# Mutations in a minibinder against a Rhodospirillales PAS domain-containing protein

The target is a PAS domain-containing protein from Rhodospirillales.

Target sequence: MIVDLSEITDSEIHEFVAYWSSVKGEAFAPTWKQFNLPKLNPKLVPYVIVADAVYDPSGREVIDFVIRFWGTGQTEWKGADKTGKRTRDFPQYRGPEGWEEYLRVVQEKRPIASRDTVYRAQYGKRVNIEQIQVRAPLSDDGVNVTKVATFGCWSKV

Starting binder sequence: SKEEEKREKEIEKAIKEVDELIDKVTFMINFNLLKDEKKKKDVKKKLKKALSVLIEKLSDLIDSPKRTEKENYLFKKLVFLKDKVIELLEKLN

This is the structural model for those sequences.
């Protein structure tokens, strides 16, 4: 569920947003080059996903996302590495919430936080895991959201 | 095509160079050869540059229309190397 970033107390979420804010200058979002993923704190990089926003031919509406980068830690929590895959290929397996979160970033042109409970089997028992994610815009043209960078963290509840 | 062959050669060169870097860094870690902070910083810098190169080469293939069987193989190799570089950077953090 989408939540206000101010409700999130996780320090790594705020570290990711602080990095994103530090590299954007006066624009609403950094460019892909300014974001410069390899310079991000190495502890965070495994939990990053970057997706390209795909616009319709008019350039007005986002119709898909294509995964540009998929961190190893995201694979641990979400399954297979989806680099190069379209988010449309998987929306029906994840439900509409993933699409809404990406779309909200494009619409609002700011970081969007989400909090969800996910279930994981561990040692033959179900464990409730809190998933906290933040999705931040990147913009190569200073006008449109051209990419969305996601950082996530997971903790036992 | 001639453009596809050039792209494939550049990717193969990048894979070879990153493979060699991974082997060297893995050896250094396994034998405790990165105690010097300056040397460790230099290795981290090389790994970050390697990650940037791998992201770029993956992007070249993602942006291509239909990939050849060789390019599908190269894509899988690039993903594997990206994961290894991320792992090494995390270990050296």
């Amino acid at each position: 569920m989408i939540v206000d970033l101010s409700e999130i107390t996780d320090s790594e979420i705020h570290e990711f947003v602080a990095y994103w804010s530090s590299v954007k200058g006066e624009a609403f979002a950094p460019t892909w080059k300014q974001f410069n993923l390899p310079k991000l704190n190495p502890k965070l990089v495994p939990y990053v996903i970057v997706a390209d926003a795909v616009y319709d031919p008019s350039g007005r509406e986002v119709i898909d996302f294509v995964i540009r980068f998929w961190g190893t830690g995201q694979t641990e929590w979400k399954g297979a590495d989806k680099t190069g895959k379209r988010t449309r290929d998987f929306p029906q397996y994840r439900g509409p919430e993933g699409w809404e979160e990406y779309l909200r970033v494009v619409q609002e042109k700011r970081p969007i936080a989400s909090r969800d409970t996910v279930y994981r089997a561990q040692y033959g028992k179900r464990v409730n895991i809190e998933q906290i994610q933040v999705r931040a815009p990147l913009s190569d043209d200073g006008v449109n959201v051209t990419k969305v960078a996601t950082f996530g963290c997971w903790s036992k509840v | 095509s001639k453009e596809e062959e050039k792209r494939e050669k550049e990717i193969e060169k990048a894979i070879k160079e990153v493979d060699e870097l991974i082997d060297k860094v893995t050896f250094m870690i396994n034998f405790n050869l990165l105690k010097d902070e300056k040397k460790k910083k230099d290795v981290k810098k090389k790994l970050k540059k390697a990650l940037s190169v791998l992201i770029e080469k993956l992007s070249d293939l993602i942006d291509s229309p239909k990939r050849t069987e060789k390019e599908n193989y190269l894509f899988k190799k690039l993903v594997f190397l990206k994961d290894k570089v991320i792992e090494l950077l995390e270990k050296l953090n």

All structures and effects described here are computed predictions, and none has been confirmed by experiment.

## Ser52Gly/Asn93Thr

Binder Ser52, in helix 2, grazes target Pro38, while the C-terminal Asn93 rests on target Pro42 and Lys43. The double mutant ranks higher and becomes the parent. Both new residues keep those contacts, and binder Ile55 now reaches Pro38. Glycine may allow a closer approach, but either mutation could be responsible.

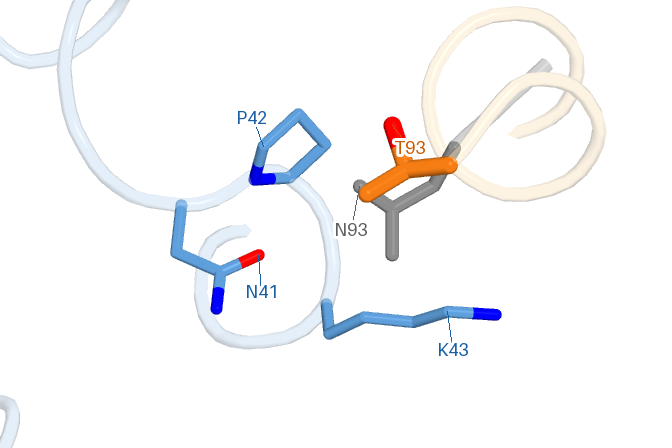
Asn93Thr beside target Asn41, Pro42 and Lys43, with the old side chain gray, the new one orange and target residues blue. Each close-up shows one of several predicted models, with close polar atoms joined by dashes; some don't hold up in repeat predictions, and the text doesn't count them.

## Phe75Ile/Glu90Asp

In helix 3, Phe75 lies against target Thr83, and Glu90 only brushes target Pro42, Lys43 and Pro46. The modelled interaction gets much weaker, so the parent stays. Asp90 gains a salt bridge and a backbone hydrogen bond with Lys43, but Ile75 finds no stable contact, and binder Ser59 stops packing against target Arg68. Losing the aromatic ring may outweigh the new ion pair, though neither mutation is tested alone.

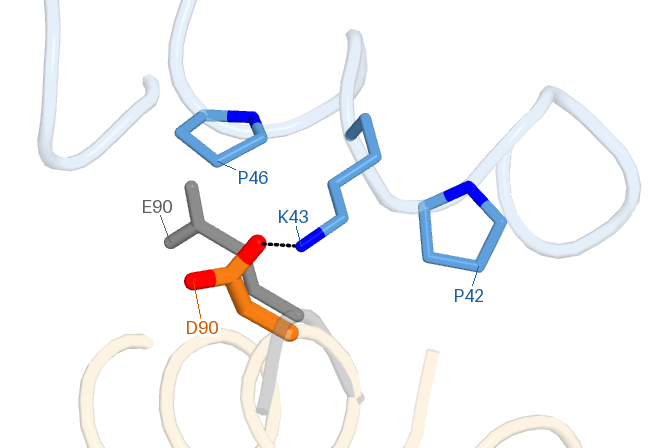
Glu90Asp with target Pro42, Lys43 and Pro46.

## Gly52Lys/Ile86Lys

Gly52 sits at the edge of target Pro38, and Ile86, in helix 3, nestles among target Val45, Pro46 and Phe69. This mutant ranks far lower, and its placement on the target is uncertain. Burying a charge in that nonpolar patch is a plausible cause, although Lys52 could also crowd the interface.

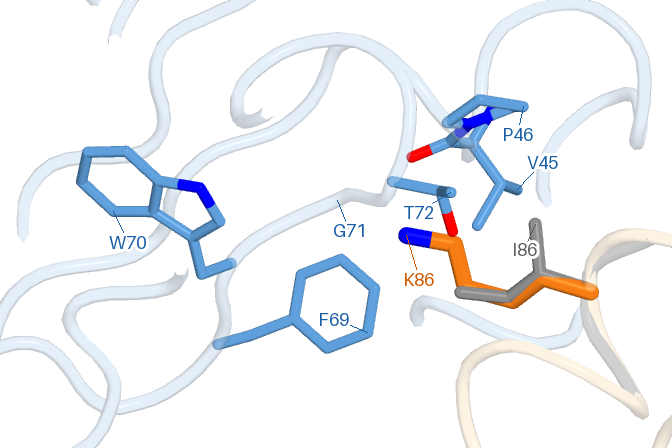
Ile86Lys laid onto the parent's pose, with target Val45, Pro46, Phe69 and Trp70 to Thr72.

## Asp63Trp/Thr93Gly

Asp63, in helix 2, forms a salt bridge with target Arg68, and Thr93 contacts target Pro42 and Lys43. The pair is predicted to be strongly deleterious. No reliable complex emerges, perhaps because tryptophan cannot replace the charge and glycine has no side chain to pack.

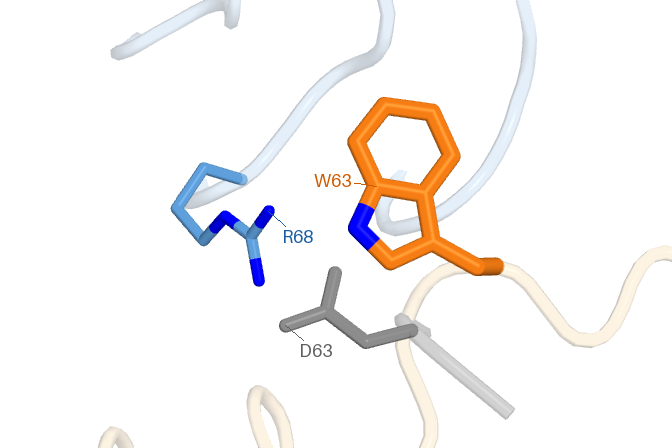
Asp63Trp overlaid on the parent's pose beside target Arg68.

## Ser59Asp

Ser59, one turn before Asp63, touches and hydrogen-bonds to target Arg68. Aspartate is predicted to improve binding and is carried forward. It forms a salt bridge with Arg68 and both packs against and hydrogen-bonds to target Trp32. Binder Ile55 also gains target Trp32 and Leu37, while a few other contacts lapse. A short carboxylate seems well suited to engaging the arginine and the indole together.

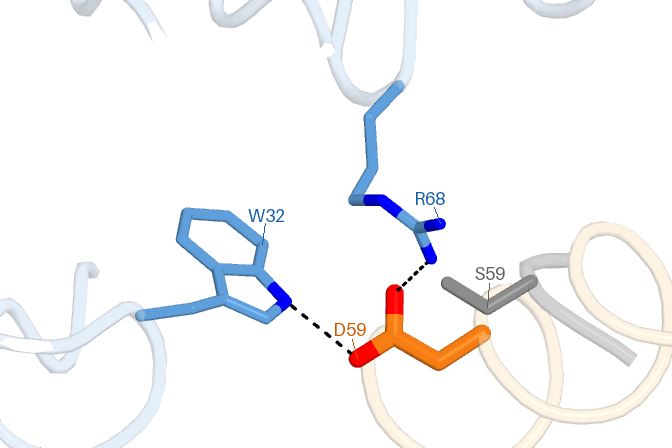
Ser59Asp with target Trp32 and Arg68.

## Asp59His

The newly installed Asp59 links target Trp32 and Arg68. With histidine here, the design ranks far worse, and aspartate is retained. The binder adopts a different pose, in which His59 hydrogen-bonds to the backbone of target Trp32 and Phe35 and lies against Trp32, Asn36, Leu37 and Pro38. These contacts apparently cannot make up for leaving Arg68, which both serine and aspartate engage.

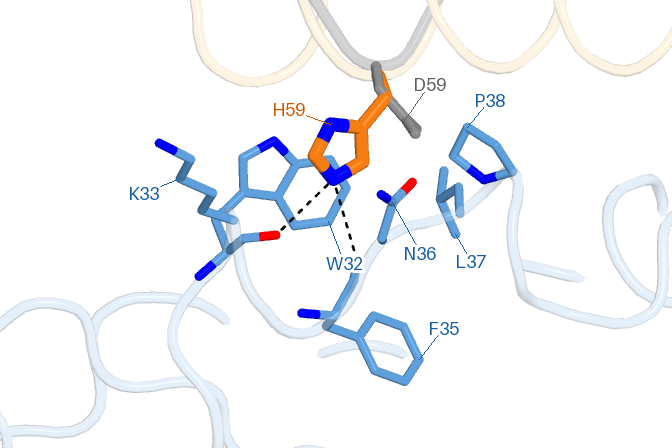
Asp59His with target Trp32, Lys33 and Phe35 to Pro38, the old binder laid onto the new pose.

## Ile86His/Glu90Leu

Ile86 covers target Val45, Pro46 and Phe69, and in this parent Glu90 makes a backbone hydrogen bond with target Lys43. The mutations are predicted to impair binding severely. There is no dependable pose to inspect. A polar ring may fit poorly in the nonpolar site of Ile86, but the effect of Leu90 cannot be separated.

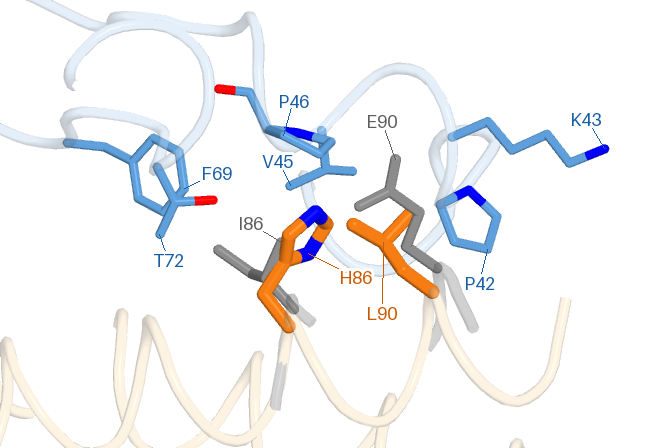
Ile86His/Glu90Leu with target Pro42, Lys43, Val45, Pro46, Phe69 and Thr72.

## Lys48Phe

Lys48, in helix 2, now makes only glancing contact with target Pro38 and Pro42. Phenylalanine ranks much lower. Its ring does settle against Pro42, so the contacts leave the loss unexplained.

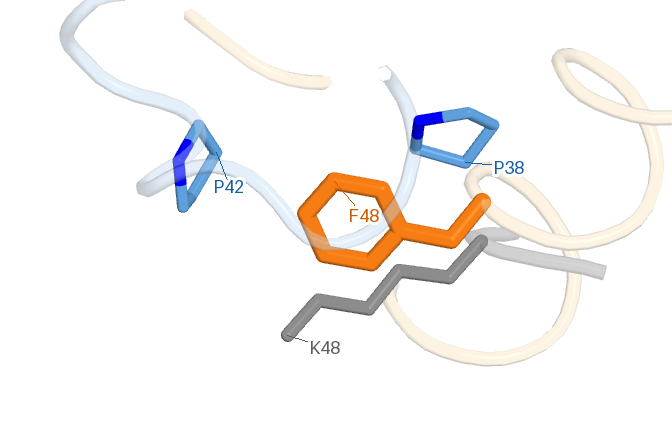
Lys48Phe with target Pro38 and Pro42.

## Asp83Glu

Binder Asp83, in helix 3, packs against target Thr72 and lies near the like charge of target Asp81. Adding one methylene makes the modelled interaction much weaker. The binder no longer docks convincingly; possibly the longer side chain fits poorly against Thr72 or brings its charge nearer Asp81.

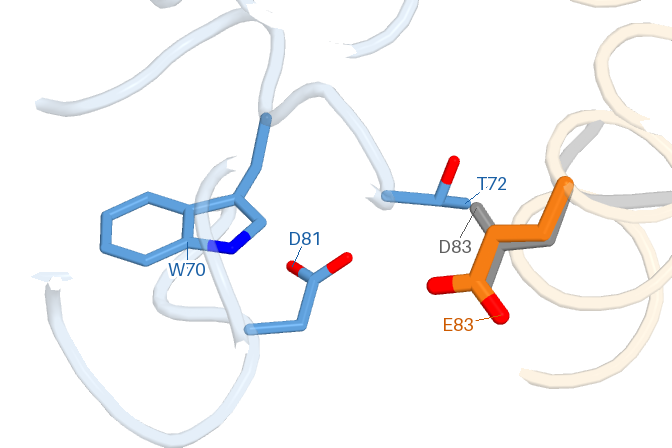
Asp83Glu laid onto the parent's pose, with target Trp70, Thr72 and Asp81.

## Asp83Thr/Glu90Asp

Here Asp83, beside target Thr72 and Asp81, changes together with Glu90, the backbone partner of target Lys43. The result ranks far worse. Its pose is unresolved, so removing the like charge is evidently not enough in this combination. Either mutation could account for the loss.

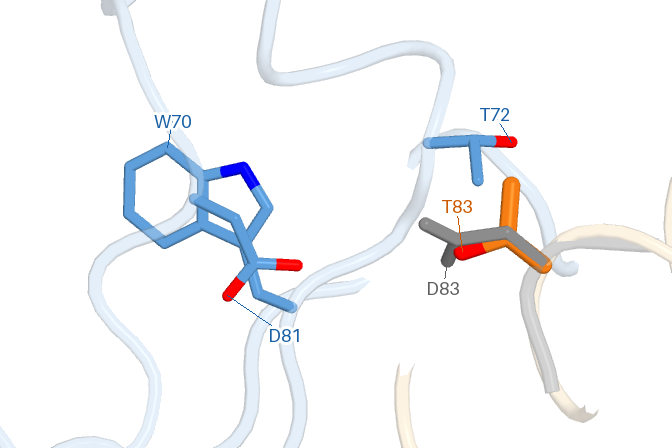
Asp83Thr overlaid on the parent's pose, with target Trp70, Thr72 and Asp81.

## Ile55His/Asp63Asn

Ile55, in helix 2, is surrounded by target Trp32, Leu37, Pro38 and Phe69, while Asp63 pairs with target Arg68. A large deleterious effect is predicted, with no well-defined binding mode. Both are reasonable suspects, since histidine brings polarity into a hydrophobic cluster and asparagine removes the charge.

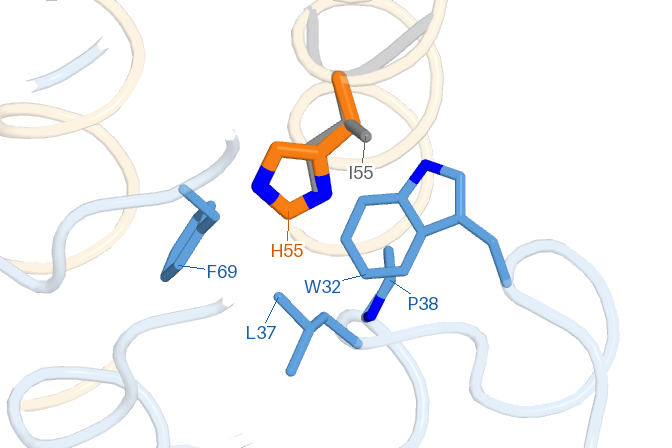
Ile55His laid onto the parent's pose, with target Trp32, Leu37, Pro38 and Phe69.

## Ile62Arg/Asp83Glu

Ile62, in helix 2, leans on target Arg68, and Asp83 on target Thr72. The mutant falls far lower in rank and cannot be placed reliably. Two arginines might repel, but Asp83Glu does as much alone, so this says little about position 62.

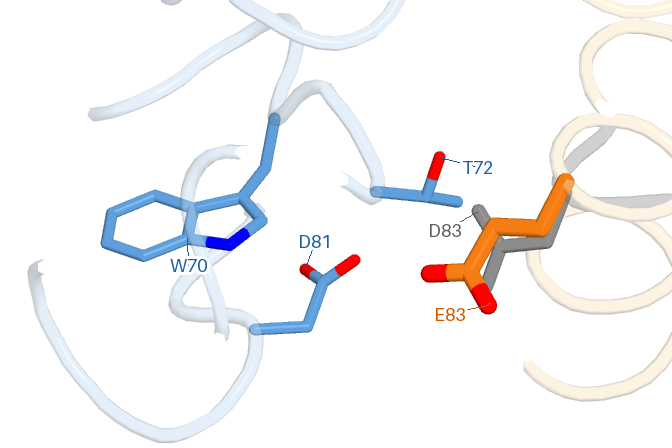
Asp83Glu overlaid on the parent's pose, with target Trp70, Thr72 and Asp81.

## Leu89Trp

Leu89, late in helix 3, contacts target Pro42. Tryptophan is predicted to impair binding, though less drastically than the preceding mutants. It keeps Pro42 and reaches target Pro38, which binder Lys48 now also packs against. The added contacts do not explain the decline; the indole may simply be too bulky for a comfortable fit.

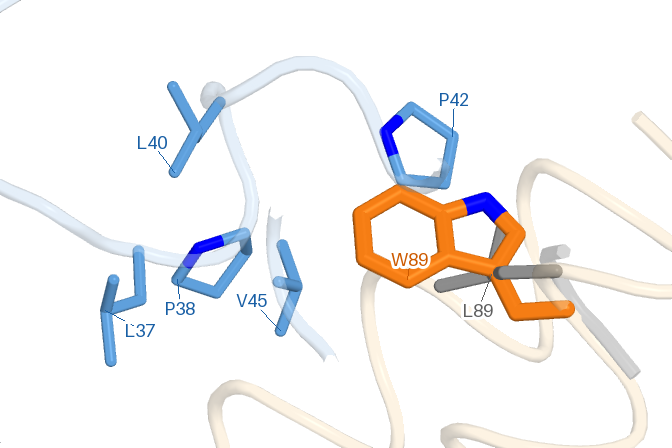
Leu89Trp with target Leu37, Pro38, Leu40, Pro42 and Val45.

## Asp63Ser

This time Asp63, the salt-bridge partner of target Arg68, changes alone. The modelled interaction becomes far weaker. Ser63 scarcely reaches the arginine, suggesting that this ion pair matters even with binder Asp59 present. That also fits the earlier mutants carrying tryptophan or asparagine here.

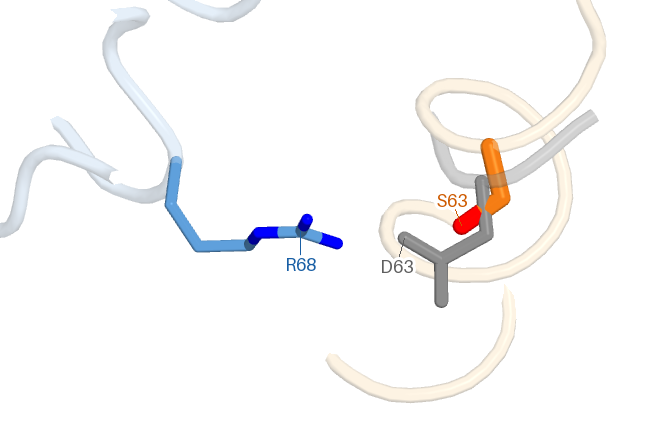
Asp63Ser beside target Arg68.

## Glu90Val

Glu90 meets the target through its backbone hydrogen bond with Lys43. Valine is predicted to be beneficial, and this mutant becomes the parent. Val90 trades that bond for packing against target Pro46, probably extending the nonpolar surface around binder Ile86. Leucine, tried only alongside Ile86His, remains an open question.

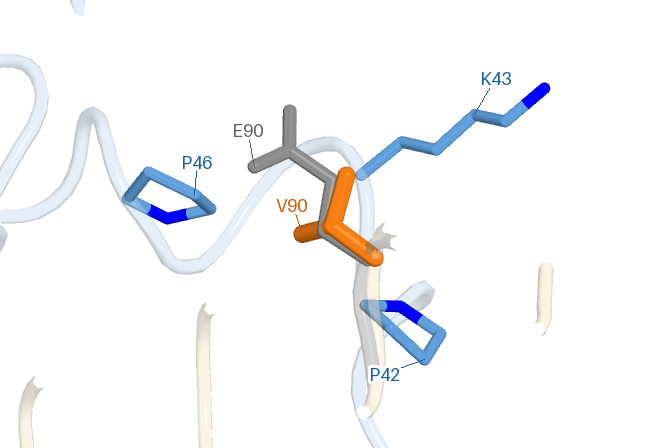
Glu90Val with target Pro42, Lys43 and Pro46.

## Lys82Leu

Lys82, in helix 3, lies along target Phe69, hydrogen-bonds to the backbone of target Trp70 and forms a salt bridge with target Asp81. Leucine ranks much worse. It preserves the Phe69 contact but loses both polar interactions, so the amino group appears to be what this site needs.

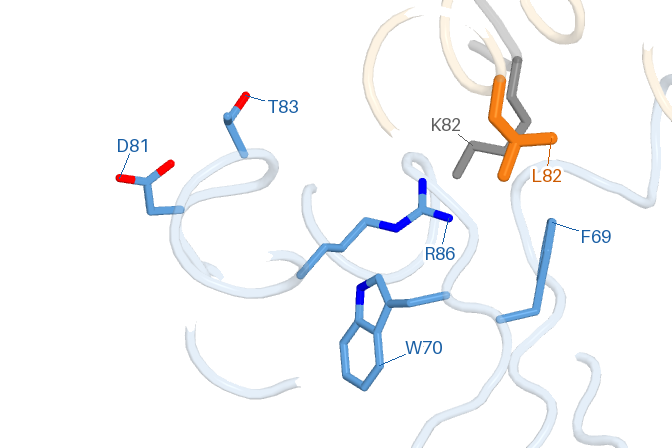
Lys82Leu with target Phe69, Trp70, Asp81, Thr83 and Arg86.

## Lys48Phe/Asp63Glu

Lys48 skims target Pro38 and Pro42, and Asp63 holds target Arg68. Together the mutations are predicted to impair binding heavily, so the parent stands. No trustworthy pose results. Glutamate keeps the charge, but because Lys48Phe is already costly alone, its own effect is unclear.

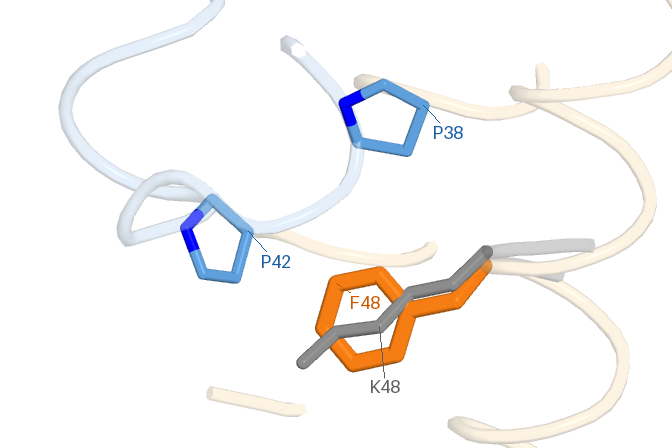
Lys48Phe with target Pro38 and Pro42.

## The best design

The best design carries Ser52Gly/Ser59Asp/Glu90Val/Asn93Thr. It ranks far higher than the start, and its interface is predicted with confidence.

Final binder sequence: SKEEEKREKEIEKAIKEVDELIDKVTFMINFNLLKDEKKKKDVKKKLKKALGVLIEKLDDLIDSPKRTEKENYLFKKLVFLKDKVIELLVKLT

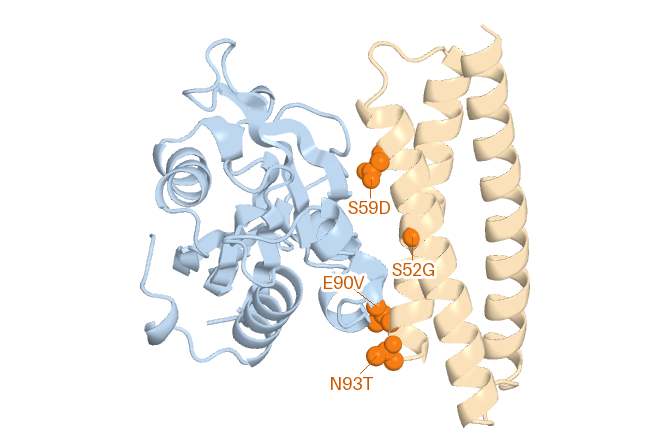
The whole final complex, with the target pale blue, the binder pale orange and side chains that differ from the start as orange spheres.

## What this target wants

The predictions favor hydrophobic packing from helices 2 and 3, anchored by specific ion pairs. The clearest evidence comes from single mutants: aspartates at binder positions 59 and 63 engage target Arg68, with Asp59 also reaching Trp32, and binder Lys82 ties down target Asp81 and the Trp70 backbone. A compact valine at 90 suits target Pro46.

Binder Ile55 and Ile86 cover the nonpolar surface around target Phe69, while Phe75 rests on target Thr83. All three seem worth keeping, though they change only in double mutants. Binder Leu51, Ile62, Leu89 and Thr93 complete the packing, and Gly52 and Thr93 are supported only as a pair.

The predictions disfavor stripping the charge from binder positions 59, 63 or 82, lengthening Asp83, adding aromatic bulk at 48 or 89, and probably placing polar residues at 55 or 86. Extra contacts alone do not ensure a better rank.